A binder for the phosphopantetheine-binding protein from Paenibacillaceae had to solve a mixed chemical problem. On the helices and loops of the chosen site, hydrophobic side chains lay close to acidic ones, so a nanobody had to cover nonpolar surface without stranding carboxylates away from water. All structures and binding effects described here came from a predictive model, and none from laboratory measurement.

Target sequence: MTIHDKISEIVAMVFRIDPENVKKMSGDELLSTIGMDSINCMEIVVNIEEEFSVTFNDEELLLDNLNTLNKLAQIVEQKTSEHTMS

Starting nanobody: EVQLVESGGGLVQPGGSLRLSCAASGYTGPIGDVGWYRQAPGKGREFVAAIYIDDPNRYADSVKGRFTISRDNSKNTVYLQMNSLRAEDTAVYYCAAVFRDHYSRAYWGQGTQVTVSS

The predicted pose of the binder on its target:
Amino acid sequence: MTIHDKISEIVAMVFRIDPENVKKMSGDELLSTIGMDSINCMEIVVNIEEEFSVTFNDEELLLDNLNTLNKLAQIVEQKTSEHTMS
Amino acid sequence: EVQLVESGGGLVQPGGSLRLSCAASGYTGPIGDVGWYRQAPGKGREFVAAIYIDDPNRYADSVKGRFTISRDNSKNTVYLQMNSLRAEDTAVYYCAAVFRDHYSRAYWGQGTQVTVSS
């Protein structure tokens, strides 16, 4: 599964919605439209950190950096760049 | 420097109660939205409860009816009242808070240990 696919499944799990509904979203669509708030955003971050074995730093923990699927995927891609194979 | 400080953890018998506190250190502005998370040994960090400025409180299904999150604005502190504690509630409990003054940055506390054992 791609990083984007795994992130979509995490988002769906946190918001308790069908993963297919998240996969249909544009990657630039604001997650607030499906219920992201300040706290469940952190729940998404925690699940991503565990799934990909990464840690978000202080600069990445800004809500504006976390509010679309593309932004989340970009952070994960950057942090897993030392992994040539997944 | 802004830090979140959790307190109130400890050792308690099954069926007992504890009240955890989450307060900001080094900051005088209002604490914003606050969530509690917990991490049991060998497991991932999981959501427990949230209190919002503008929305209803939220709870994980595993704690509904037993835990209550609340806010005391005069002390700028968020509490987690934990009743009817069970062994599976044993974990390090962390608070996370979002301050709305600048950039809406999220902060983690360092955690407080809760142990439920006979």

Residues were numbered sequentially along each chain, without an antibody numbering scheme. In the starting model, the nanobody's framework residues Tyr37, Arg45, Phe47 and Trp108 lay against the target helix bearing Ile39, Met42, Glu43 and Val46. Its binding loops CDR1 and CDR2 met the target's Asp37 to Ile39, while CDR3 ran alongside Leu61 to Leu63. This nanobody was the initial working design, the best so far, from which each variant was made and against which it was judged. All substitutions were in the binder.

## Design 1

This design combined Asp33→Gly, Val34→Ser, Tyr103→His and Ala106→Ile. Asp33 had hydrogen-bonded to the target's Ser38 and touched Ile39, while Ala106 had rested on Met42 and shared a backbone hydrogen bond with Leu61. Val34 and Tyr103 had made only glancing contacts. The predicted interaction was greatly weakened. No reliable pose emerged, though glycine could not have supplied the side-chain bond to Ser38.

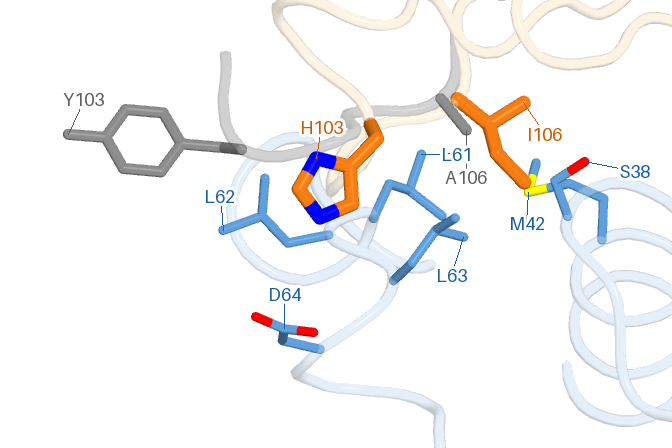
Ala106→Ile and Tyr103→His, overlaid on the earlier pose near the target's Met42 and Leu61 to Leu63, with old side chains gray, new ones orange and target residues blue. Only one of the repeated predictions is pictured each time, with dashes for its possible hydrogen bonds; the text counts only contacts that most of the models share.

## Design 2

Asp33→Asn and Val34→Gln in CDR1 accompanied Val98→Lys and Arg105→Trp in CDR3. Val98 had lain against the target's Ser38, and Arg105 against Leu62. Affinity was expected to fall sharply, and the binding geometry was uncertain. Lysine may have been too long and charged for the space beside Ser38, although its effect was not isolated.

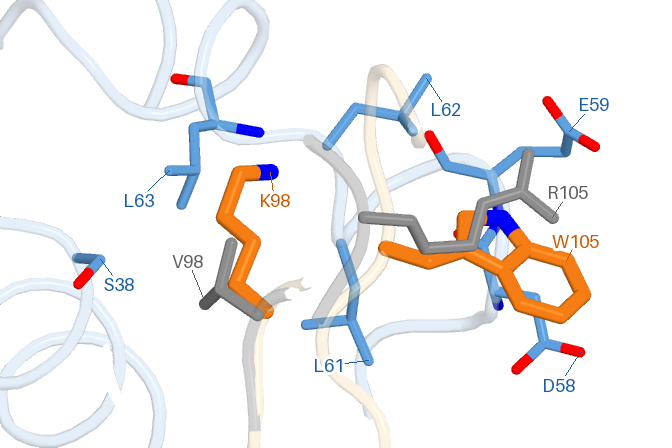
Arg105→Trp and Val98→Lys, overlaid on the earlier pose near the target's Ser38 and Leu62.

## Design 3

The substitutions were Asp33→Ile, Val34→Ala and Tyr52→Glu. Tyr52, in CDR2, had hydrogen-bonded to the target's Asp37 and covered part of Ile39. The model judged binding far weaker than in the working design and settled on no dependable pose. A glutamate facing Asp37 could have introduced repulsion while giving up nonpolar cover.

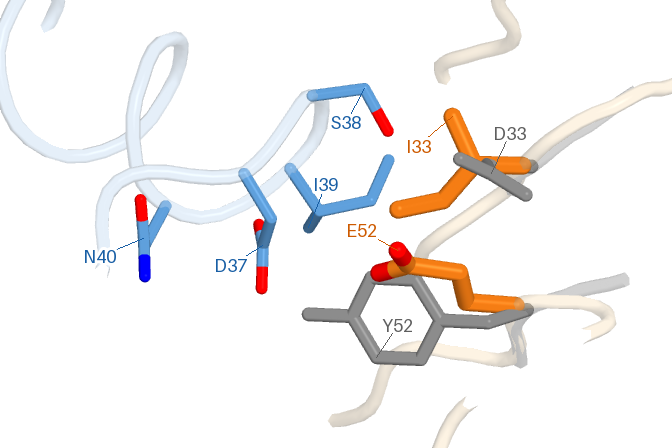
Tyr52→Glu and Asp33→Ile, overlaid on the earlier pose beside the target's Asp37 to Asn40.

## Design 4

Gly35→Arg, Tyr52→Val, Arg58→Asn and Tyr103→Leu were made together. Gly35 had grazed the target's Ile39, Arg58 had just reached Asp37 and Asn40, and Tyr103 had brushed Leu62 and Leu63. Predicted binding was much weaker, with no trustworthy placement. An arginine replacing glycine might have crowded Ile39, and asparagine removed a positive charge near Asp37.

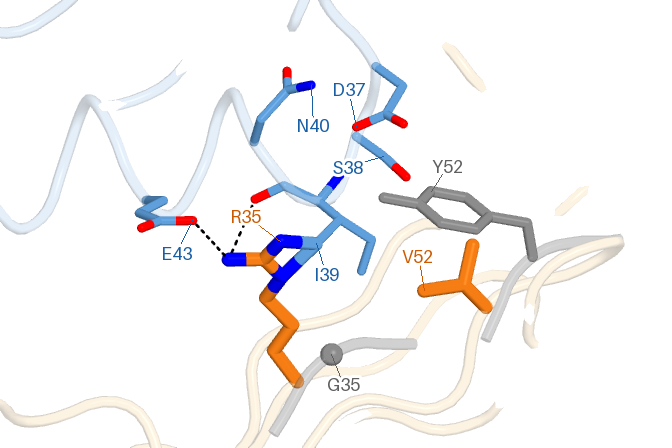
Gly35→Arg and Tyr52→Val near the target's Asp37, Ile39 and Glu43.

## Design 5

This variant carried Asp33→Trp, Arg100→Asp and Ser104→Asp. Arg100 had only skimmed the target's Ser38, whereas Ser104 had touched Leu63 and formed a backbone hydrogen bond with it. The modelled interaction was severely weakened and its geometry unresolved. Possible causes included tryptophan's bulk against Ser38 and a carboxylate placed beside a leucine.

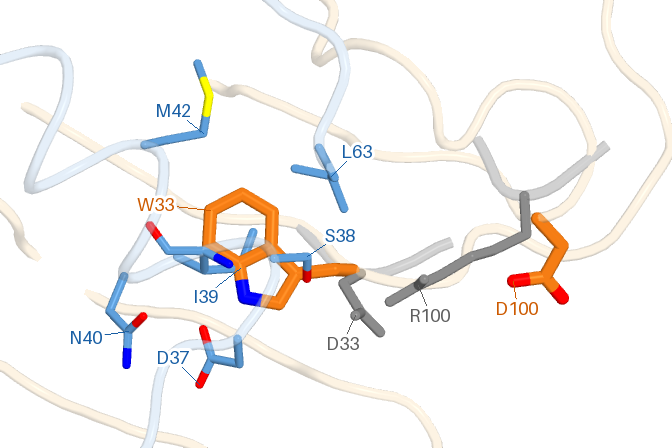
Asp33→Trp and Arg100→Asp, overlaid on the earlier pose near the target's Ser38 and Ile39.

## Design 6

Asp33→Ser, Tyr52→Ser and Ala106→Leu altered residues that had contacted the target's Ser38, Asp37 and Met42, respectively. Affinity was predicted to decrease, and no firm pose was obtained. Both serines replaced larger residues that had touched Ile39, perhaps exposing it, and the leucine's own effect could not be separated from theirs.

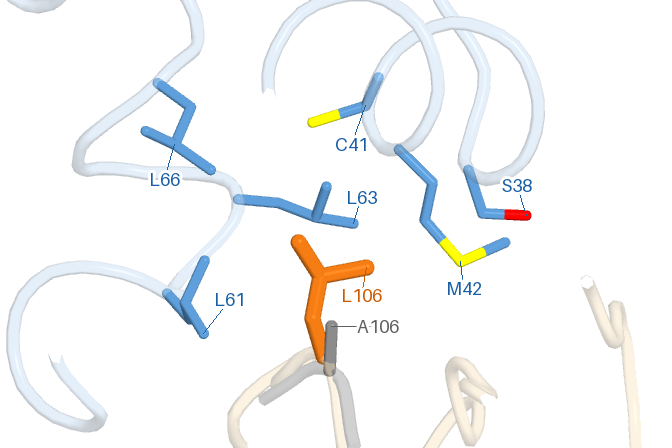
Ala106→Leu among the target's Cys41, Met42, Leu61 and Leu63.

## Design 7

Val98→Ala, Ser104→Asp and Arg105→Lys changed the CDR3 residues that had met the target's Ser38, Leu63 and Leu62, respectively. Computed binding fell below that of the working design, without a credible pose. Lysine conserved the charge and alanine merely trimmed a side chain, which made the aspartate beside Leu63 a plausible but unproven cause.

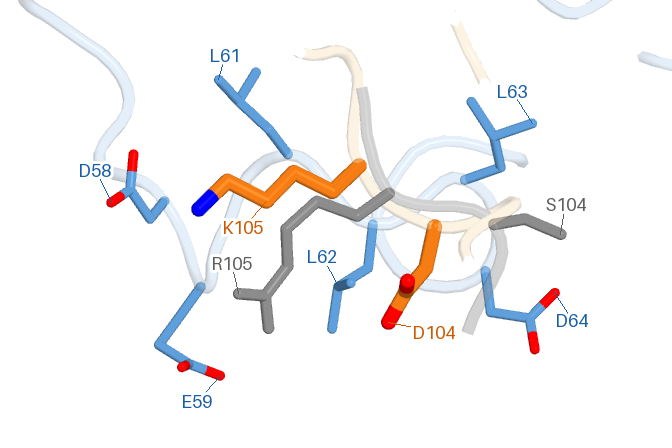
Arg105→Lys and Ser104→Asp, overlaid on the earlier pose along the target's Leu61 to Asp64.

## Design 8

Ser104→Asp, at the contact with the target's Leu63, was joined by Arg58→Glu and Tyr103→Phe, at residues that had made only marginal contacts. Binding after these substitutions was predicted to be weaker, and the pose was unreliable. The added acids may have suited this acidic target poorly, particularly the glutamate near its Asp37.

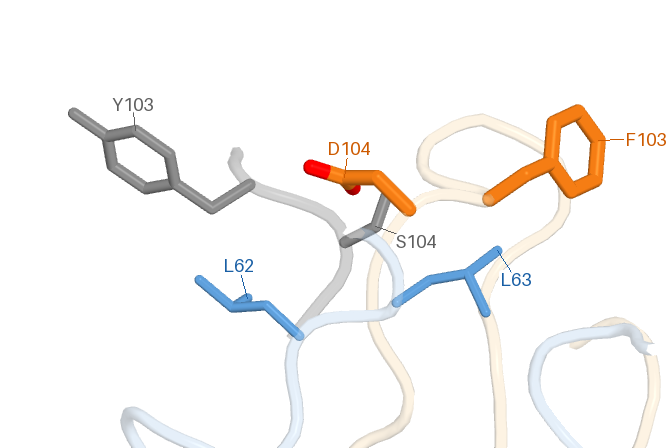
Ser104→Asp and Tyr103→Phe beside the target's Leu62 and Leu63.

## Design 9

Gly35→Phe and Ala50→Phe enlarged two small residues, and Tyr103→Ile changed CDR3. Ala50 had sat directly against the target's Ile39, with Gly35 nearby. The predicted interaction was weakened, and the model could not place the binder with confidence. The rings may have filled space that Ile39 itself needed.

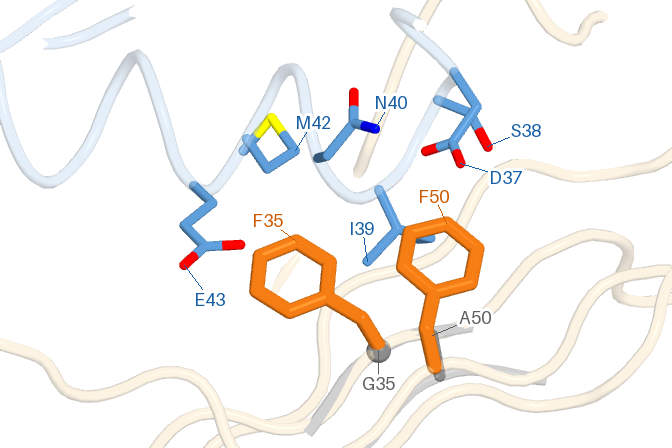
Gly35→Phe and Ala50→Phe, overlaid on the earlier pose around the target's Ile39.

## Design 10

Asp33→His, Arg58→Thr and Arg105→Val replaced residues that had bonded to the target's Ser38, approached Asp37 and leaned on Leu62, respectively. A large drop in affinity was expected. No convincing pose was available to explain it, but losing both arginines might have reduced attraction to the acidic surface.

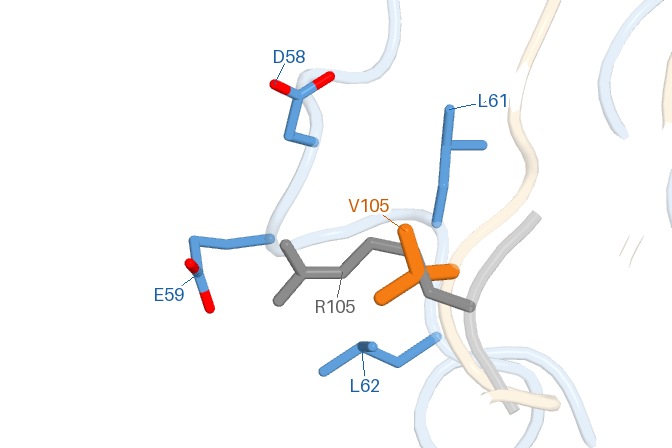
Arg105→Val, overlaid on the earlier pose near the target's Asp58, Glu59 and Leu62.

## Design 11

This design combined Asp33→Gly, Val34→Ala, Tyr103→His and Ala106→Gly. The closer contacts had been those of Asp33 with the target's Ser38 and Ile39, and Ala106 with Met42 and Leu61. Binding was computed to be far weaker than in the working design, with no settled pose. The glycines removed contact surface and may also have loosened both loops.

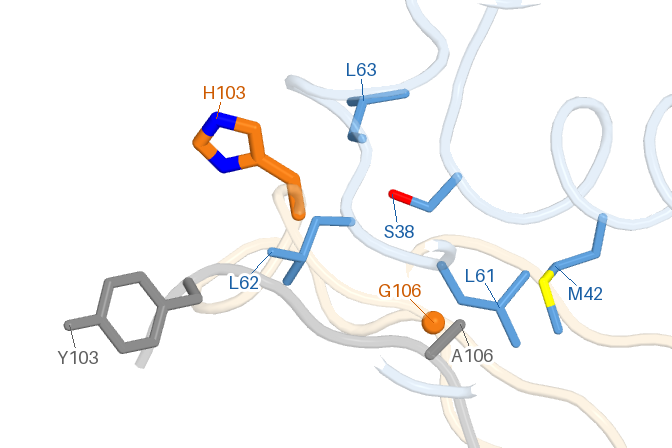
Ala106→Gly and Tyr103→His near the target's Met42 and Leu61 to Leu63.

## Design 12

Ala50→Leu and Tyr52→Arg changed residues that had covered the target's Ile39, while Ser104→Asp and Arg105→Ser changed those against Leu63 and Leu62. Predicted binding was weaker, and the arrangement of the complex was doubtful. Whatever arginine might have offered Asp37, the variant repeated two suspect features: bulk at position 50 and an acid at 104.

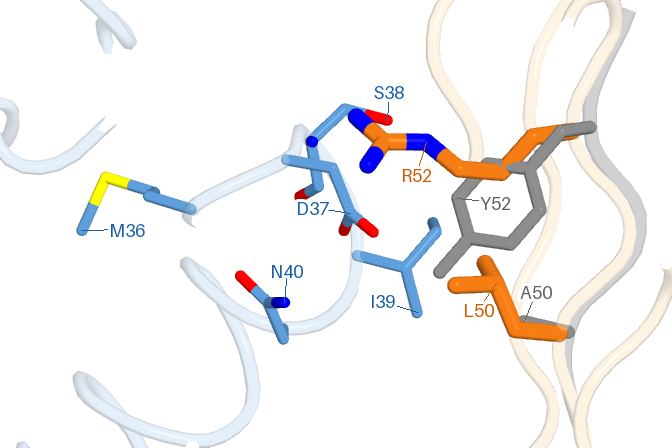
Tyr52→Arg and Ala50→Leu, overlaid on the earlier pose beside the target's Asp37 and Ile39.

## Design 13

The substitutions were Val34→Ala, Tyr52→Glu, Val98→Glu and Tyr103→Leu. Tyr52 had touched the target's Asp37 and Ile39, and Val98 its Ser38. The modelled interaction was much weakened, leaving no dependable pose. As in design 3, glutamate near Asp37 may have been repelled, and the second glutamate risked burying a charge.

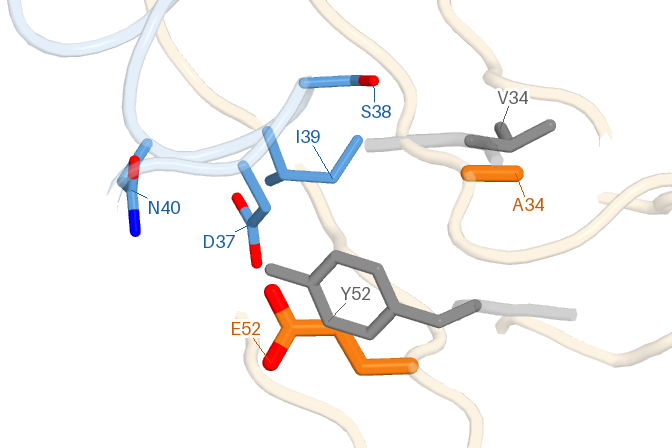
Tyr52→Glu and Val34→Ala near the target's Asp37 to Asn40.

## Design 14

Val34→Ile, Tyr52→Phe and Arg105→His altered a slight contact with the target's Ile39, the hydrogen bond to Asp37 and the packing against Leu62, respectively. Affinity was expected to stay about the same, and the substitutions were not retained.

Phe52 still covered Ile39, and His105 still met Leu62. The binder's Asp33 lost touch with Ile39, but its Arg58 formed a salt bridge with Asp37, and its Tyr103 gained packing on Leu62 and a backbone bond to Leu63. The tyrosine hydroxyl at 52 thus appeared dispensable, perhaps because Arg58 could pair with Asp37 instead.

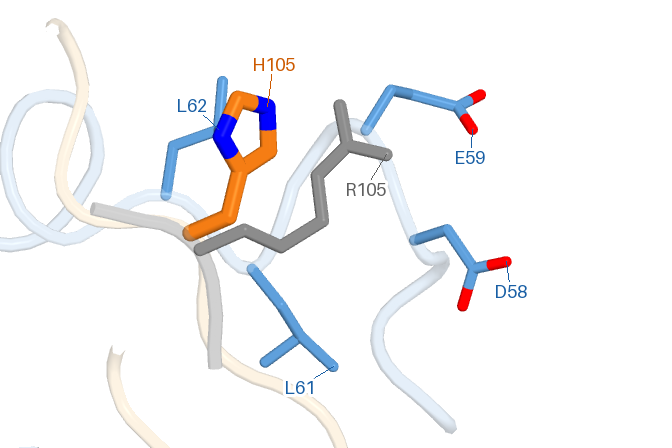
Arg105→His near the target's Asp58, Glu59 and Leu62.

## Design 15

Tyr52→Trp and Arg58→Phe replaced both residues that had reached the target's Asp37, and Ser104→Thr changed the contact with Leu63. The model rated binding far below that of the working design and gave no secure pose. The large rings may have crowded Asp37 while depriving it of a good polar partner.

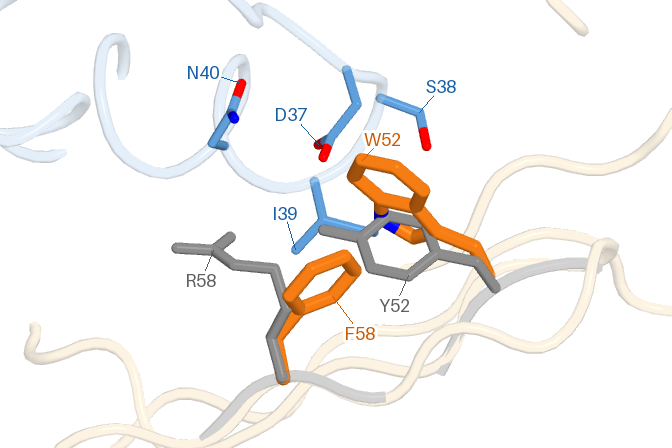
Tyr52→Trp and Arg58→Phe, overlaid on the earlier pose beside the target's Asp37 to Asn40.

## Design 16

Tyr52→Leu, Arg100→Asp, Ser104→Thr and Ala106→Phe were combined. Tyr52 had met the target's Asp37 and Ile39, Arg100 had grazed Ser38, Ser104 had bonded to Leu63, and Ala106 had touched Met42 and Leu61. Predicted binding was stronger, and this became the working design.

Phe106 kept the backbone bond to Leu61 and reached into a hollow lined by Ser38, Cys41, Met42, Leu61, Leu63 and Leu66. Leu52 covered Ile39, Thr104 kept the backbone bond to Leu63, and Asp100 made no lasting contact. The binder's Arg58 formed a salt bridge with Asp37, although its Asp55 also approached that like charge and its Tyr37 stopped packing against Glu43. Filling the largely hydrophobic hollow was a likely source of the gain, but no substitution was tested alone.

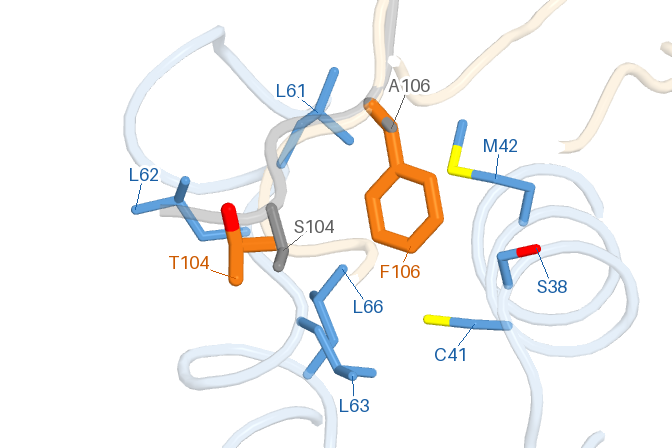
Ala106→Phe and Ser104→Thr among the target's Cys41, Met42, Leu61, Leu63 and Leu66.

## Design 17

Val98→Ala, Phe99→Val and Tyr103→Val shortened three CDR3 side chains. Val98 had rested on the target's Ser38, Tyr103 had brushed Leu63, and Phe99 had made no persistent contact. The predicted interaction was greatly strengthened, and the variant became the working design.

Ala98 only grazed Ser38, Val103 lightly touched Leu62, Val99 stayed clear, and the binder's Thr104 now packed against Leu63. These small shifts did not explain so large a gain. Smaller side chains may have let the loop seat better around Phe106. Val98→Ala had also appeared in the poorer design 7, so it was no guarantee of improvement.

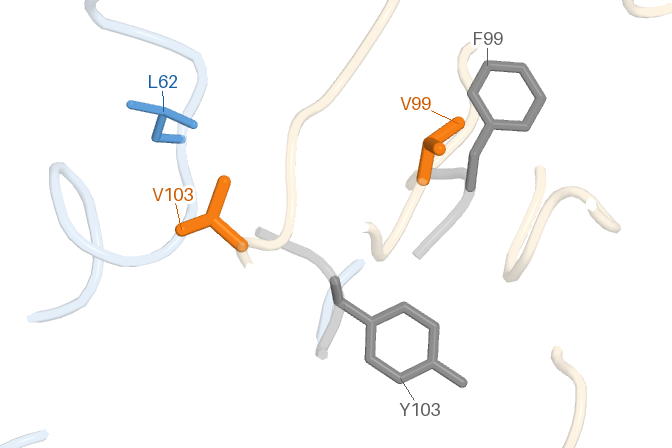
Tyr103→Val and Phe99→Val near the target's Leu62, with the old binder overlaid on the new pose.

## Design 18

This design combined Gly32→Asn, Val34→His, His102→Gly and Phe106→Leu. Gly32 and His102 had made no stable contact, Val34 had skimmed the target's Ile39, and Phe106 had occupied the hollow. Affinity was expected to decrease, so the working design was kept.

Leu106 retained Met42 and Leu61, including the backbone bond, but lost Ser38, Cys41, Leu62, Leu63 and Leu66. The other new residues made little or no contact. The binder's Arg45 lost its salt bridge to Glu49, while its Tyr37 gained a hydrogen bond to the Ile39 backbone and its Ala96 met Met42. Incomplete filling of the hollow was the likeliest explanation, although the accompanying substitutions could have contributed.

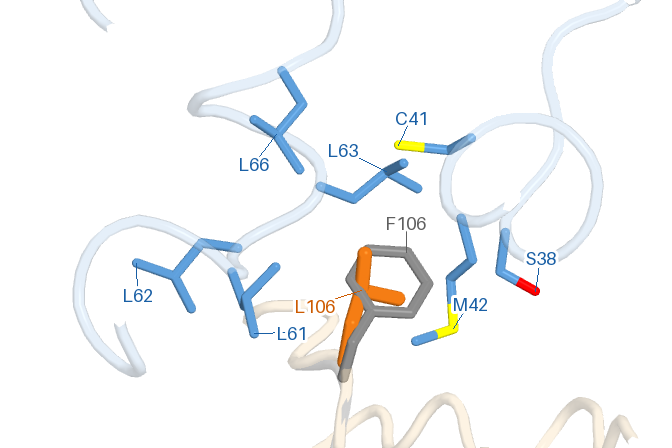
Phe106→Leu among the target's Cys41, Met42, Leu61, Leu63 and Leu66.

## What the predictions favored

Design 17 was the best overall, with a confidently modelled interface and far stronger predicted binding than the starting nanobody. It carried Tyr52→Leu, Val98→Ala, Phe99→Val, Arg100→Asp, Tyr103→Val, Ser104→Thr and Ala106→Phe.

Final sequence: EVQLVESGGGLVQPGGSLRLSCAASGYTGPIGDVGWYRQAPGKGREFVAAILIDDPNRYADSVKGRFTISRDNSKNTVYLQMNSLRAEDTAVYYCAAAVDDHVTRFYWGQGTQVTVSS

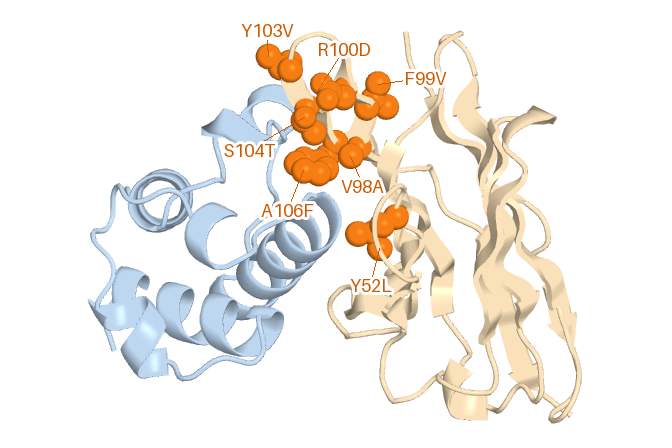
The whole final complex, with the target pale blue, the binder pale orange and side chains that differ from the start shown as orange spheres.

The predictions favored an aromatic side chain at binder position 106, filling the hollow between the target's Met42 and its leucine-rich loop. Backbone hydrogen bonds from positions 104 and 106 held that loop, with a small neutral residue at 104, Arg105 against Leu62, and compact side chains at 98, 99 and 103.

The target's Ile39 was best accommodated by small residues at binder positions 35 and 50, a moderate hydrophobic residue at 52, and the framework's Phe47. The binder's Tyr37 and Trp108, never varied, covered Val46, with Trp108 also on Met42. Arginines at 58 and 45 paired with the target's Asp37 and Glu49.

Every design that replaced the binder's Asp33 or Arg58, enlarged 35 or 50, charged 52 or 98, or put aspartate at 104 had weaker predicted binding. Those substitutions always came with others, so the predictions favored avoiding them without establishing that any was harmful alone.